The starting design is a 122-residue nanobody that rests against the strands and a neighbouring loop of a Mycobacteriaceae anti-sigma regulatory factor, possibly just one domain of that protein.

Target sequence: MRLHPTVFAPRISRRLVHELGDPADLPQRVVDDAAFVVGELVAESIRRRHHDVEVDIELMAGQIAVRVFDAQARTPLFDDRTDTRPARCSTAVRHLAASWGCDRFQHGWEVWAVLRSPPSRSTRTAIGGGH

Starting nanobody: QVQLQESGGGLVQAGGSLRLSCAKSGRTYTTARMGWFRQAPGKEREFVAAIHGVFGSTNYADSVKGRFTILRDKGMNTAYLQMNSLEPEDTAVYYCAARVVIPSEGRSYTFWGQGTQVTVSS

The predicted pose of the binder on its target:
Amino acid sequence: MRLHPTVFAPRISRRLVHELGDPADLPQRVVDDAAFVVGELVAESIRRRHHDVEVDIELMAGQIAVRVFDAQARTPLFDDRTDTRPARCSTAVRHLAASWGCDRFQHGWEVWAVLRSPPSRSTRTAIGGGH
Amino acid sequence: QVQLQESGGGLVQAGGSLRLSCAKSGRTYTTARMGWFRQAPGKEREFVAAIHGVFGSTNYADSVKGRFTILRDKGMNTAYLQMNSLEPEDTAVYYCAARVVIPSEGRSYTFWGQGTQVTVSS
């Protein structure tokens, strides 16, 4: 979905996540976290750049993936520079998402996140295997 | 450390087909993208194709659209480049690349393979 760079775009993106995710067989926390994350991604993208953005939302078993990218981006979104240092994703995205990426390329940019339920298991940090 | 190994290159006649493979090994990190670049003698390295590890979306250079197809396995440990209707202009060393996210650093890095030669004779 293409969004204009307005102050309403983050709310529109959150609504889209709920419209797709609320009727799906997904935990409500996953849907709520995805809506929050997509809103933050859209808001940050518009703040940094004043161009239209594309928002992709994918529903998968037990998870939601969100992607926000430059609607005017030229192919490729994968350049050959080895020293690309992406803009940092927000702390909230990095803590909420199971996986994520924030990349700036010569001809565009992309941010994405995957939201899913955290696994239920004991921590391995108490074992002392730092290698 | 992430290592990439290309295979499947060789000599083929114009109009023929080849399938390249790229196997990623080493540390298991989230792979955002895998892709192929190529470099002909005396030319700069150019983008060929890429596939997103999460969304499965693909991008192609205009020169290969409709002839080449990029594929991946579900784990993004292997990417493939199916090359059909090969032309002499496709002759190059083909490099695999992977964009990998390192969460502890909050950064992504691109790792490169060593390349595989593709030669298309007329």
């Amino acid at each position: 979905m293409r969004l204009h760079p307005t102050v309403f775009a983050p709310r529109i993106s959150r609504r889209l996540v709920h419209e797709l995710g609320d009727p799906a067989d997904l935990p409500q926390r996953v849907v709520d976290d995805a809506a929050f994350v997509v809103g933050e991604l859209v808001a940050e993208s518009i703040r940094r750049r004043h161009h239209d953005v594309e928002v992709d939302i994918e529903l998968m078993a037990g998870q939601i993936a969100v992607r926000v990218f430059d609607a005017q981006a030229r192919t490729p979104l994968f350049d050959d520079r080895t020293d690309t240092r992406p803009a940092r994703c927000s702390t909230a995205v990095r803590h909420l998402a199971a996986s994520w990426g924030c990349d700036r390329f010569q001809h565009g940019w992309e941010v994405w996140a995957v939201l899913r339920s955290p696994p239920s298991r004991s921590t391995r940090t108490a074992i002392g295997g730092g290698h | 450390q992430v290592q990439l190994q290309e295979s499947g290159g060789g000599l083929v006649q114009a109009g023929g087909s080849l399938r390249l493979s790229c196997a990623k090994s080493g540390r298991t990190y989230t792979t955002a993208r895998m892709g192929w670049f190529r470099q002909a003698p005396g030319k700069e390295r150019e983008f060929v194709a890429a596939i997103h590890g999460v969304f499965g979306s693909t991008n192609y250079a205009d020169s290969v659209k409709g002839r080449f197809t990029i594929l991946r396995d579900k784990g993004m440990n292997t990417a493939y480049l199916q090359m059909n209707s090969l032309e002499p202009e496709d002759t190059a060393v083909y490099y695999c690349a992977a964009r990998v996210v390192i969460p502890s650093e909050g950064r992504s890095y691109t790792f490169w393979g060593q390349g595989t030669q593709v030669t298309v004779s007329s």

Numbering runs sequentially along each chain, without an antibody scheme. Structures and outcomes alike come from computation, and none is measured in an assay.

The binder's CDR2 covers the strands, with Phe55 against the target's Ala65, Val66 and Arg67, and His52 and Val54 on the target's Trp112. The target's loop residue Phe78 lies among the binder's Arg33, Phe37, Ala50, Ala97, Arg99 and Thr110. Of these, Arg33 and Arg99 also form salt bridges to the target's Glu110 and Asp103, respectively. This design is the first reference, the running best on which edits are made.

## Trial 1: Y29F+G53A

Will Y29F+G53A let the binder engage the target more strongly? Yes, more strongly, the prediction says. Neither position, in CDR1 and CDR2 respectively, holds a steady target contact before or after. Elsewhere the binder loses packing on the target's Thr75 and Asp80, so the contacts do not explain the gain. Both edits carry forward.

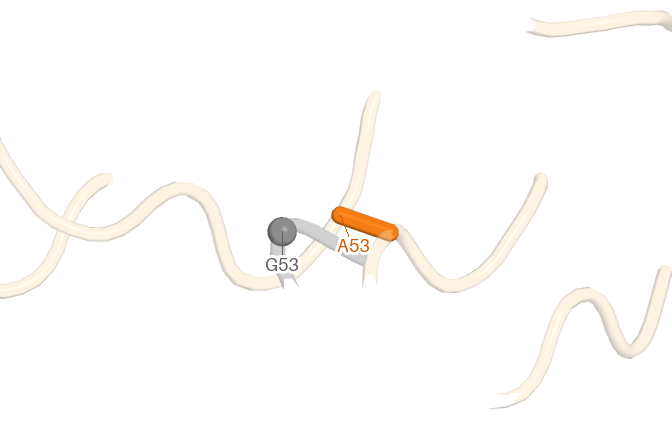
G53A, with no target residue near enough to draw; close-ups show old side chains in gray, new ones in orange and target residues in blue. Here and below, any dashes link polar atoms that lie close in one sampled model; only those that persist from model to model count as bonds in the text.

## Trial 2: V101P+Y109K

Is it true that V101P+Y109K leaves binding unaffected? No, predicted binding rises. In CDR3, Val101 only grazes the target's Trp100, Gly101 and Trp112, whereas Pro101 packs against Trp100. Lys109 brushes the target's Asp80, where tyrosine has no steady contact. The binder's Arg99 gains a salt bridge to Asp80 and a hydrogen bond to the target's Cys102 backbone, though binder Thr30 leaves Trp112.

Proline may stiffen the loop, and lysine may suit its acidic neighbour, but their effects cannot be separated. Both are kept.

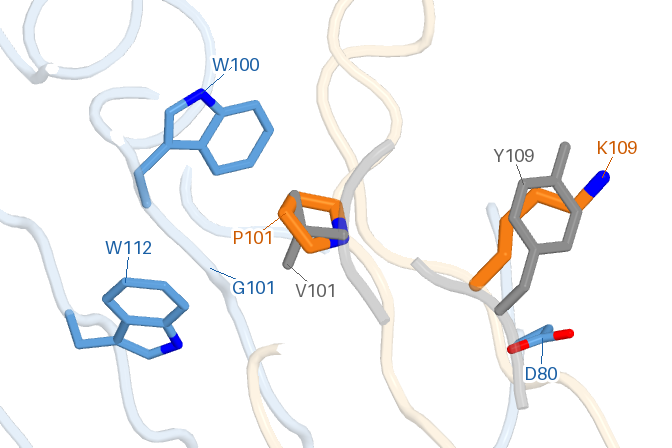
V101P+Y109K with the target's Asp80, Trp100, Gly101 and Trp112.

## Trial 3: H52Y+R107H

Is the H52Y+R107H variant worse at binding than the reference? Yes, it is predicted to be far worse. The binder's His52 lies against the target's Trp112, while Tyr52 merely skims Arg67 and Phe105. In CDR3, position 107 trades faint contacts with the target's Asp80 and Trp100 for packing on Thr82. The binder's Arg99 also loses its bond to Cys102. Leaving Trp112 may be costly, though either edit could be responsible. Neither is kept.

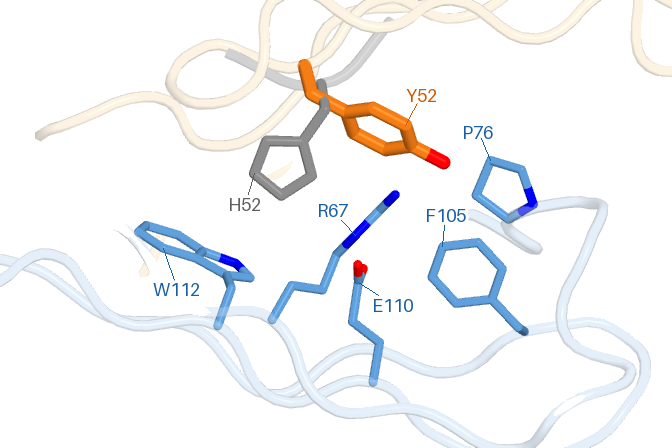
H52Y with the target's Arg67, Pro76, Phe105, Glu110 and Trp112.

## Trial 4: P103R+K109Y

How does P103R+K109Y fare against the target, compared with the reference? It fares far worse in the model. The binder's Pro103 lightly touches the target's Trp100, and arginine adds only glancing contacts, including one with the like-charged Arg94. Restoring Tyr109 removes the brush with Asp80. The binder shifts, and its Phe47 and Asn59 lose their hold on the target's Arg74 to Pro76 stretch. Removing a proline may loosen CDR3, but neither edit is isolated, and both are dropped.

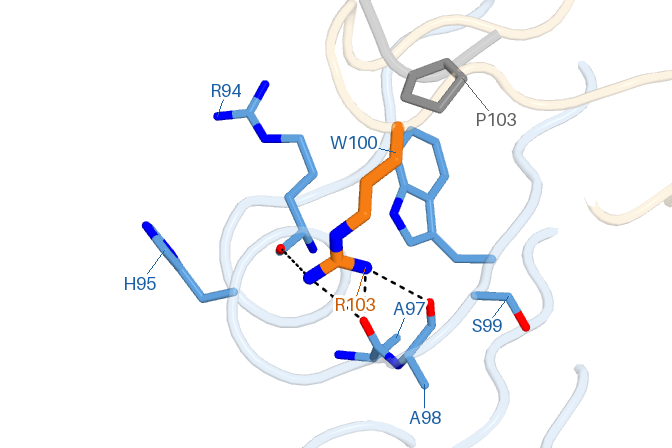
P103R with the target's Arg94, His95, Ala97, Ala98, Ser99 and Trp100.

## Trial 5: H52N

Where does H52N stand relative to the reference? Behind it in predicted binding. Asparagine forms a hydrogen bond to the target's Glu110 but gives up histidine's packing on Trp112. The ring contact seems to be worth more than the new bond, so His52 stays.

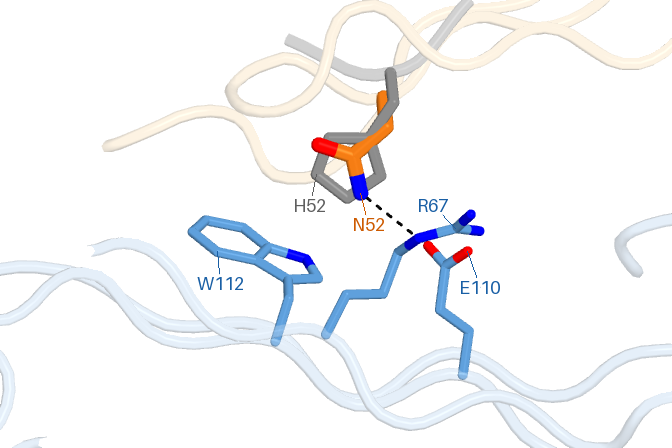
H52N with the target's Arg67, Glu110 and Trp112.

## Trial 6: T30S+G35E

Is T30S+G35E likely to hurt the interaction? Yes, the predicted damage is large. In the reference, the binder's Thr30 rests on the target's Ser99, and Gly35 just reaches the target's Phe78. The variant cannot be placed reliably, so its contacts are unknown. A charged glutamate might crowd the space around Phe78, although the serine could contribute too. The reference stands.

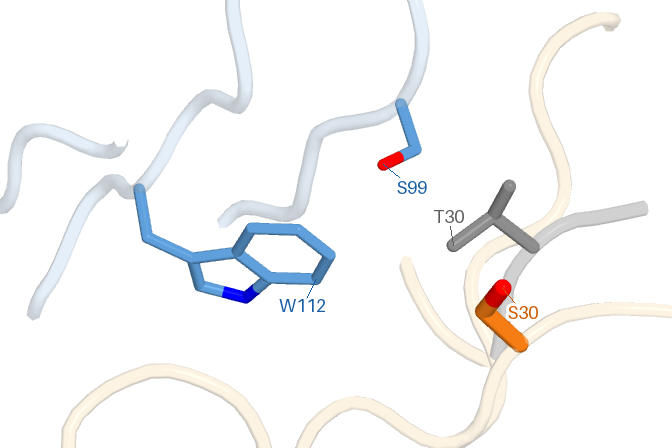
T30S with the target's Ser99 and Trp112.

## Trial 7: F55M+R107P

Will F55M+R107P give a firmer hold on the target? No, the computed hold is weaker. The binder's Met55 keeps phenylalanine's contacts with the target's Asp56, Ala65, Val66 and Arg67 but misses Glu58. Pro107 loses arginine's faint contacts, and binder Thr110 loses a hydrogen bond to the Phe78 backbone. A flexible chain may cover the strands less well than a flat ring, though the proline could equally matter. Both edits are discarded.

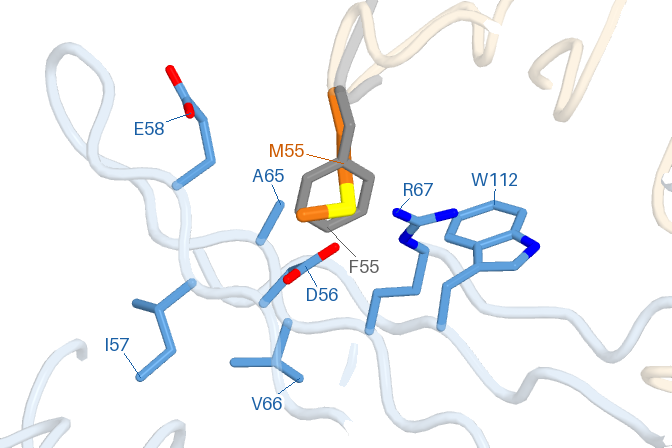
F55M with the target's Asp56, Ile57, Glu58, Ala65, Val66, Arg67 and Trp112.

## Trial 8: G106D

Does G106D leave binding unchanged? No, binding is predicted to rise. Gly106, in CDR3, hardly reaches the target's helical Arg94 or its Trp100. Aspartate packs against both and forms a salt bridge with Arg94, while the binder's Pro101 gains packing on the target's Trp112. This lone edit earns the credit, probably by pairing opposite charges, and the variant becomes the reference.

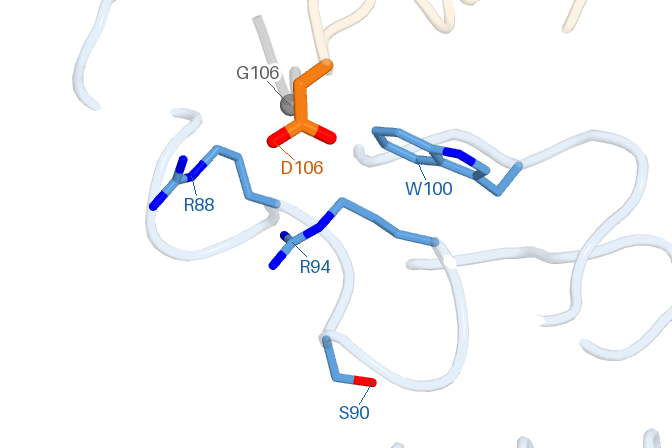
G106D with the target's Arg88, Ser90, Arg94 and Trp100.

## Trial 9: G35Y+K109W

Is G35Y+K109W a poorer binder than the reference? Yes, far poorer by prediction. Large rings replace the binder's Gly35, beside the target's Phe78, and Lys109, beside Asp80, and no dependable binding arrangement emerges. As with glutamate, there may be too little room at position 35, but both substitutions there come with a second edit. Neither change carries forward.

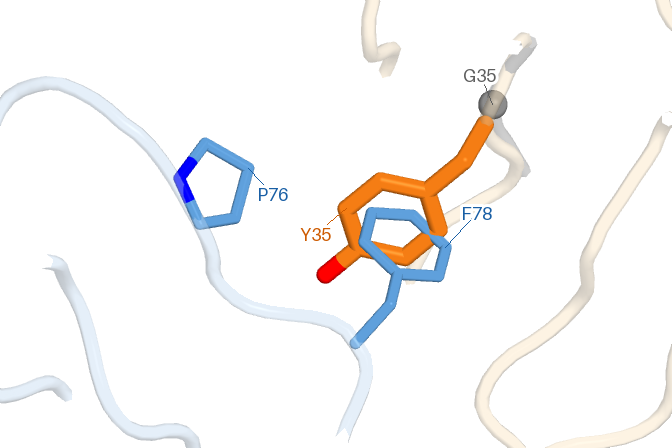
G35Y, with the variant laid onto the earlier design's pose, beside the target's Pro76 and Phe78.

## Trial 10: R99L

How does R99L fare beside the reference? Its predicted binding is worse. The binder's Arg99, in CDR3, packs on the target's Phe78, forms salt bridges with Asp80 and Asp103, and hydrogen-bonds to the backbones of Asp79 and Cys102. Leucine packs on Phe78 and Asp103 but can make none of those polar links. This acidic patch apparently needs more than hydrophobic bulk, and arginine stays.

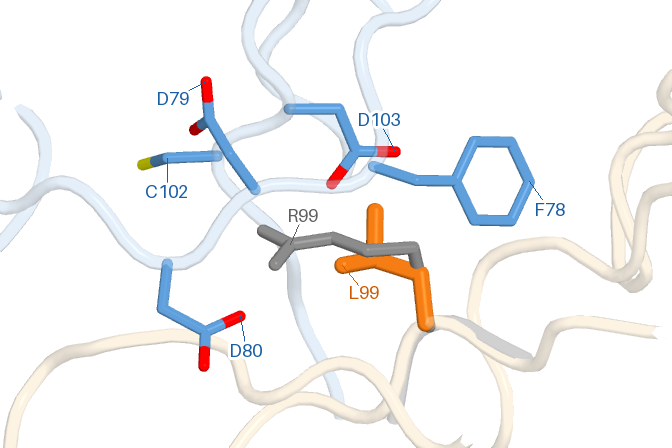
R99L with the target's Phe78, Asp79, Asp80, Cys102 and Asp103.

## Trial 11: H52Y

Where does H52Y alone stand against the reference? Far behind, as modelled. With histidine the binder sits against the target's Trp112, but with tyrosine it finds no trustworthy position. The larger ring may not fit here. The edit is set aside, and the result suggests that it could account for much of the loss in trial 3.

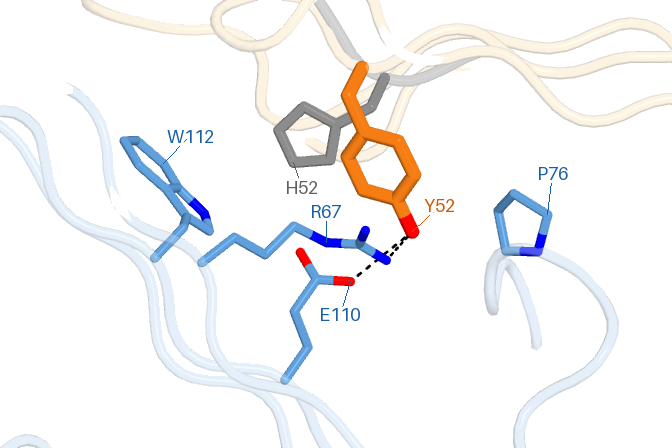
H52Y with the target's Arg67, Pro76, Glu110 and Trp112.

## Trial 12: F55S+N59Q

Should we expect F55S+N59Q to harm the interaction? Yes, the model points to a large loss. The binder's Ser55 keeps none of phenylalanine's broad packing across the strands. Gln59, also in CDR2, still touches the target's Pro76 but lacks asparagine's hydrogen bond to the Arg74 backbone. The binder's Val54 and Arg99 lose contacts too, while Asp106 gains a backbone hydrogen bond to the target's Arg85. Uncovering the strands is a plausible cause, though the edits are not separated. Both are dropped.

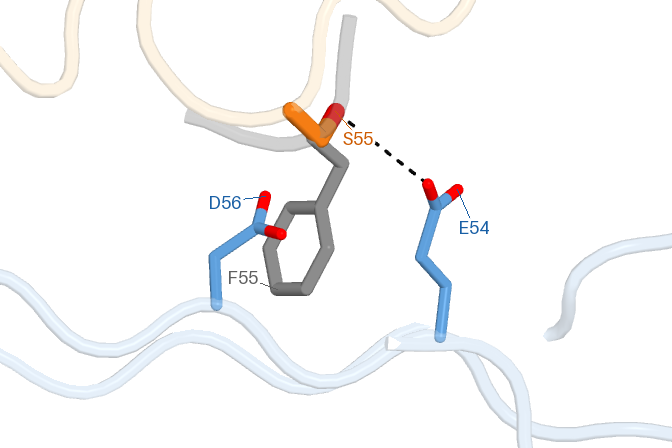
F55S, with the old binder laid onto the new pose, beside the target's Glu54 and Asp56.

## Trial 13: H52I

Will H52I let the binder engage more strongly? No, much less strongly, according to the prediction. Isoleucine makes no steady contact in histidine's place. The binder's Ala32 and Val54 also come off the target's Trp112, and Arg99 loses its bond to Cys102. Hydrophobicity is evidently not enough: histidine's small, flat, polar ring may help seat its neighbours as well. The reference is unchanged.

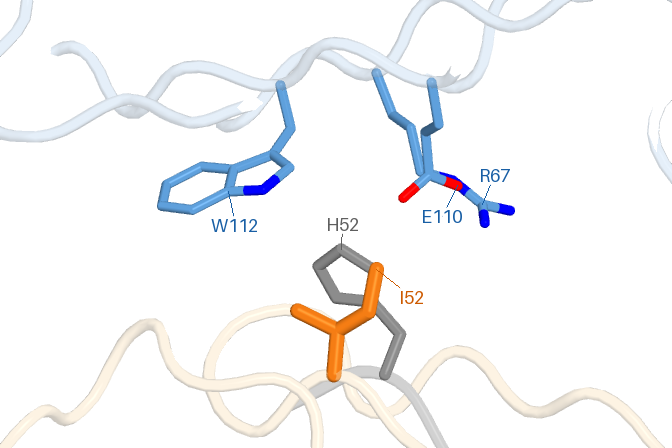
H52I with the target's Arg67, Glu110 and Trp112.

## Trial 14: R33Y+D106R

Is it true that R33Y+D106R makes no difference to binding? No, predicted binding drops. In CDR1, Tyr33 keeps arginine's packing and no longer sets a positive charge near the target's Arg67. However, it trades salt bridges with Asp103 and Glu110 for packing on both and a hydrogen bond to Glu110. The binder's Arg106 loses aspartate's packing and salt bridge and faces the like-charged Arg94. Either loss of charge pairing could explain the drop, and neither edit is kept.

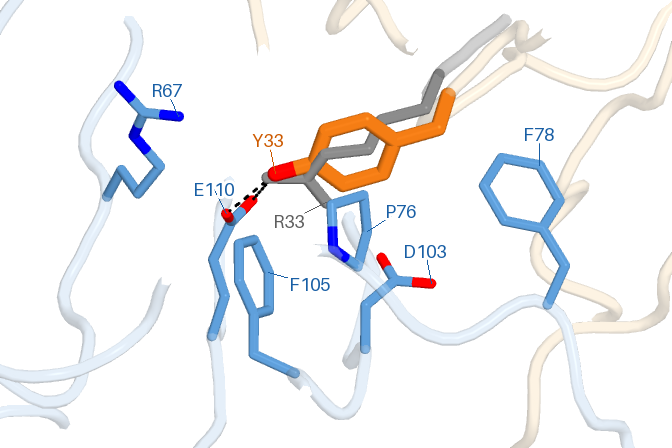
R33Y with the target's Arg67, Pro76, Phe78, Asp103, Phe105 and Glu110.

## Trial 15: T30P

Is T30P worse at binding than the reference? No, the two are predicted to be comparable. The binder's Thr30 now only grazes the target's Ser99 and Trp112, and proline makes no steady contact. There seems to be little to lose at this CDR1 position, and the reference keeps threonine.

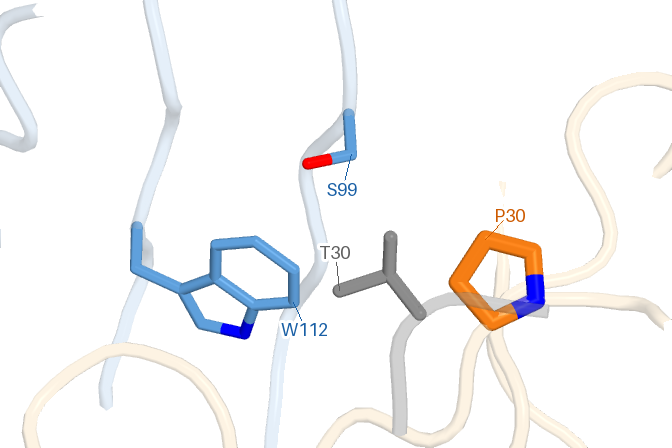
T30P with the target's Ser99 and Trp112.

## What the target favors

The best design is the one from trial 8, carrying Y29F+G53A+V101P+Y109K+G106D. Its predicted binding is far better than the start's, with moderate confidence in the modelled interface.

Final nanobody: QVQLQESGGGLVQAGGSLRLSCAKSGRTFTTARMGWFRQAPGKEREFVAAIHAVFGSTNYADSVKGRFTILRDKGMNTAYLQMNSLEPEDTAVYYCAARVPIPSEDRSKTFWGQGTQVTVSS

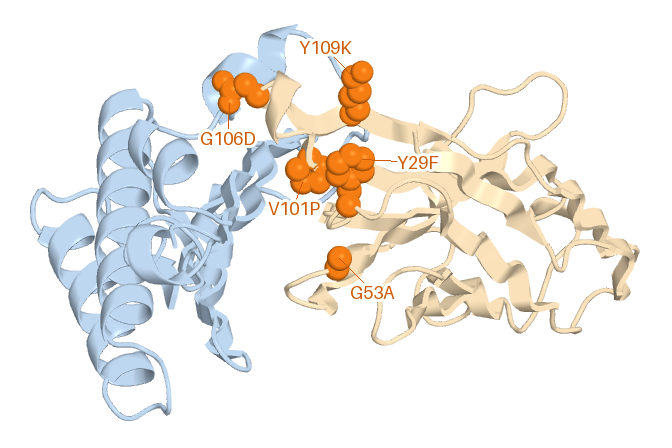
The whole final complex, with the target pale blue, the binder pale orange and side chains that differ from the start as orange spheres.

The clearest lessons come from single edits. The predictions favor histidine at binder position 52 against the target's Trp112, arginine at 99 between Asp80 and Asp103, and aspartate at 106 opposite Arg94.

Paired edits give more tentative support to a broad aromatic ring at binder position 55 across the strands, arginine at 33 near Asp103 and Glu110, and proline at 101 on Trp100 together with lysine at 109 near Asp80. They also favor leaving room for the target's Phe78 by keeping glycine at binder position 35.

Position 30 tolerates proline, but the predictions weigh against replacing His52 or removing the charge at 99 and, less certainly, against shrinking Phe55, adding bulk at 35 or placing a positive charge beside the target's Arg94.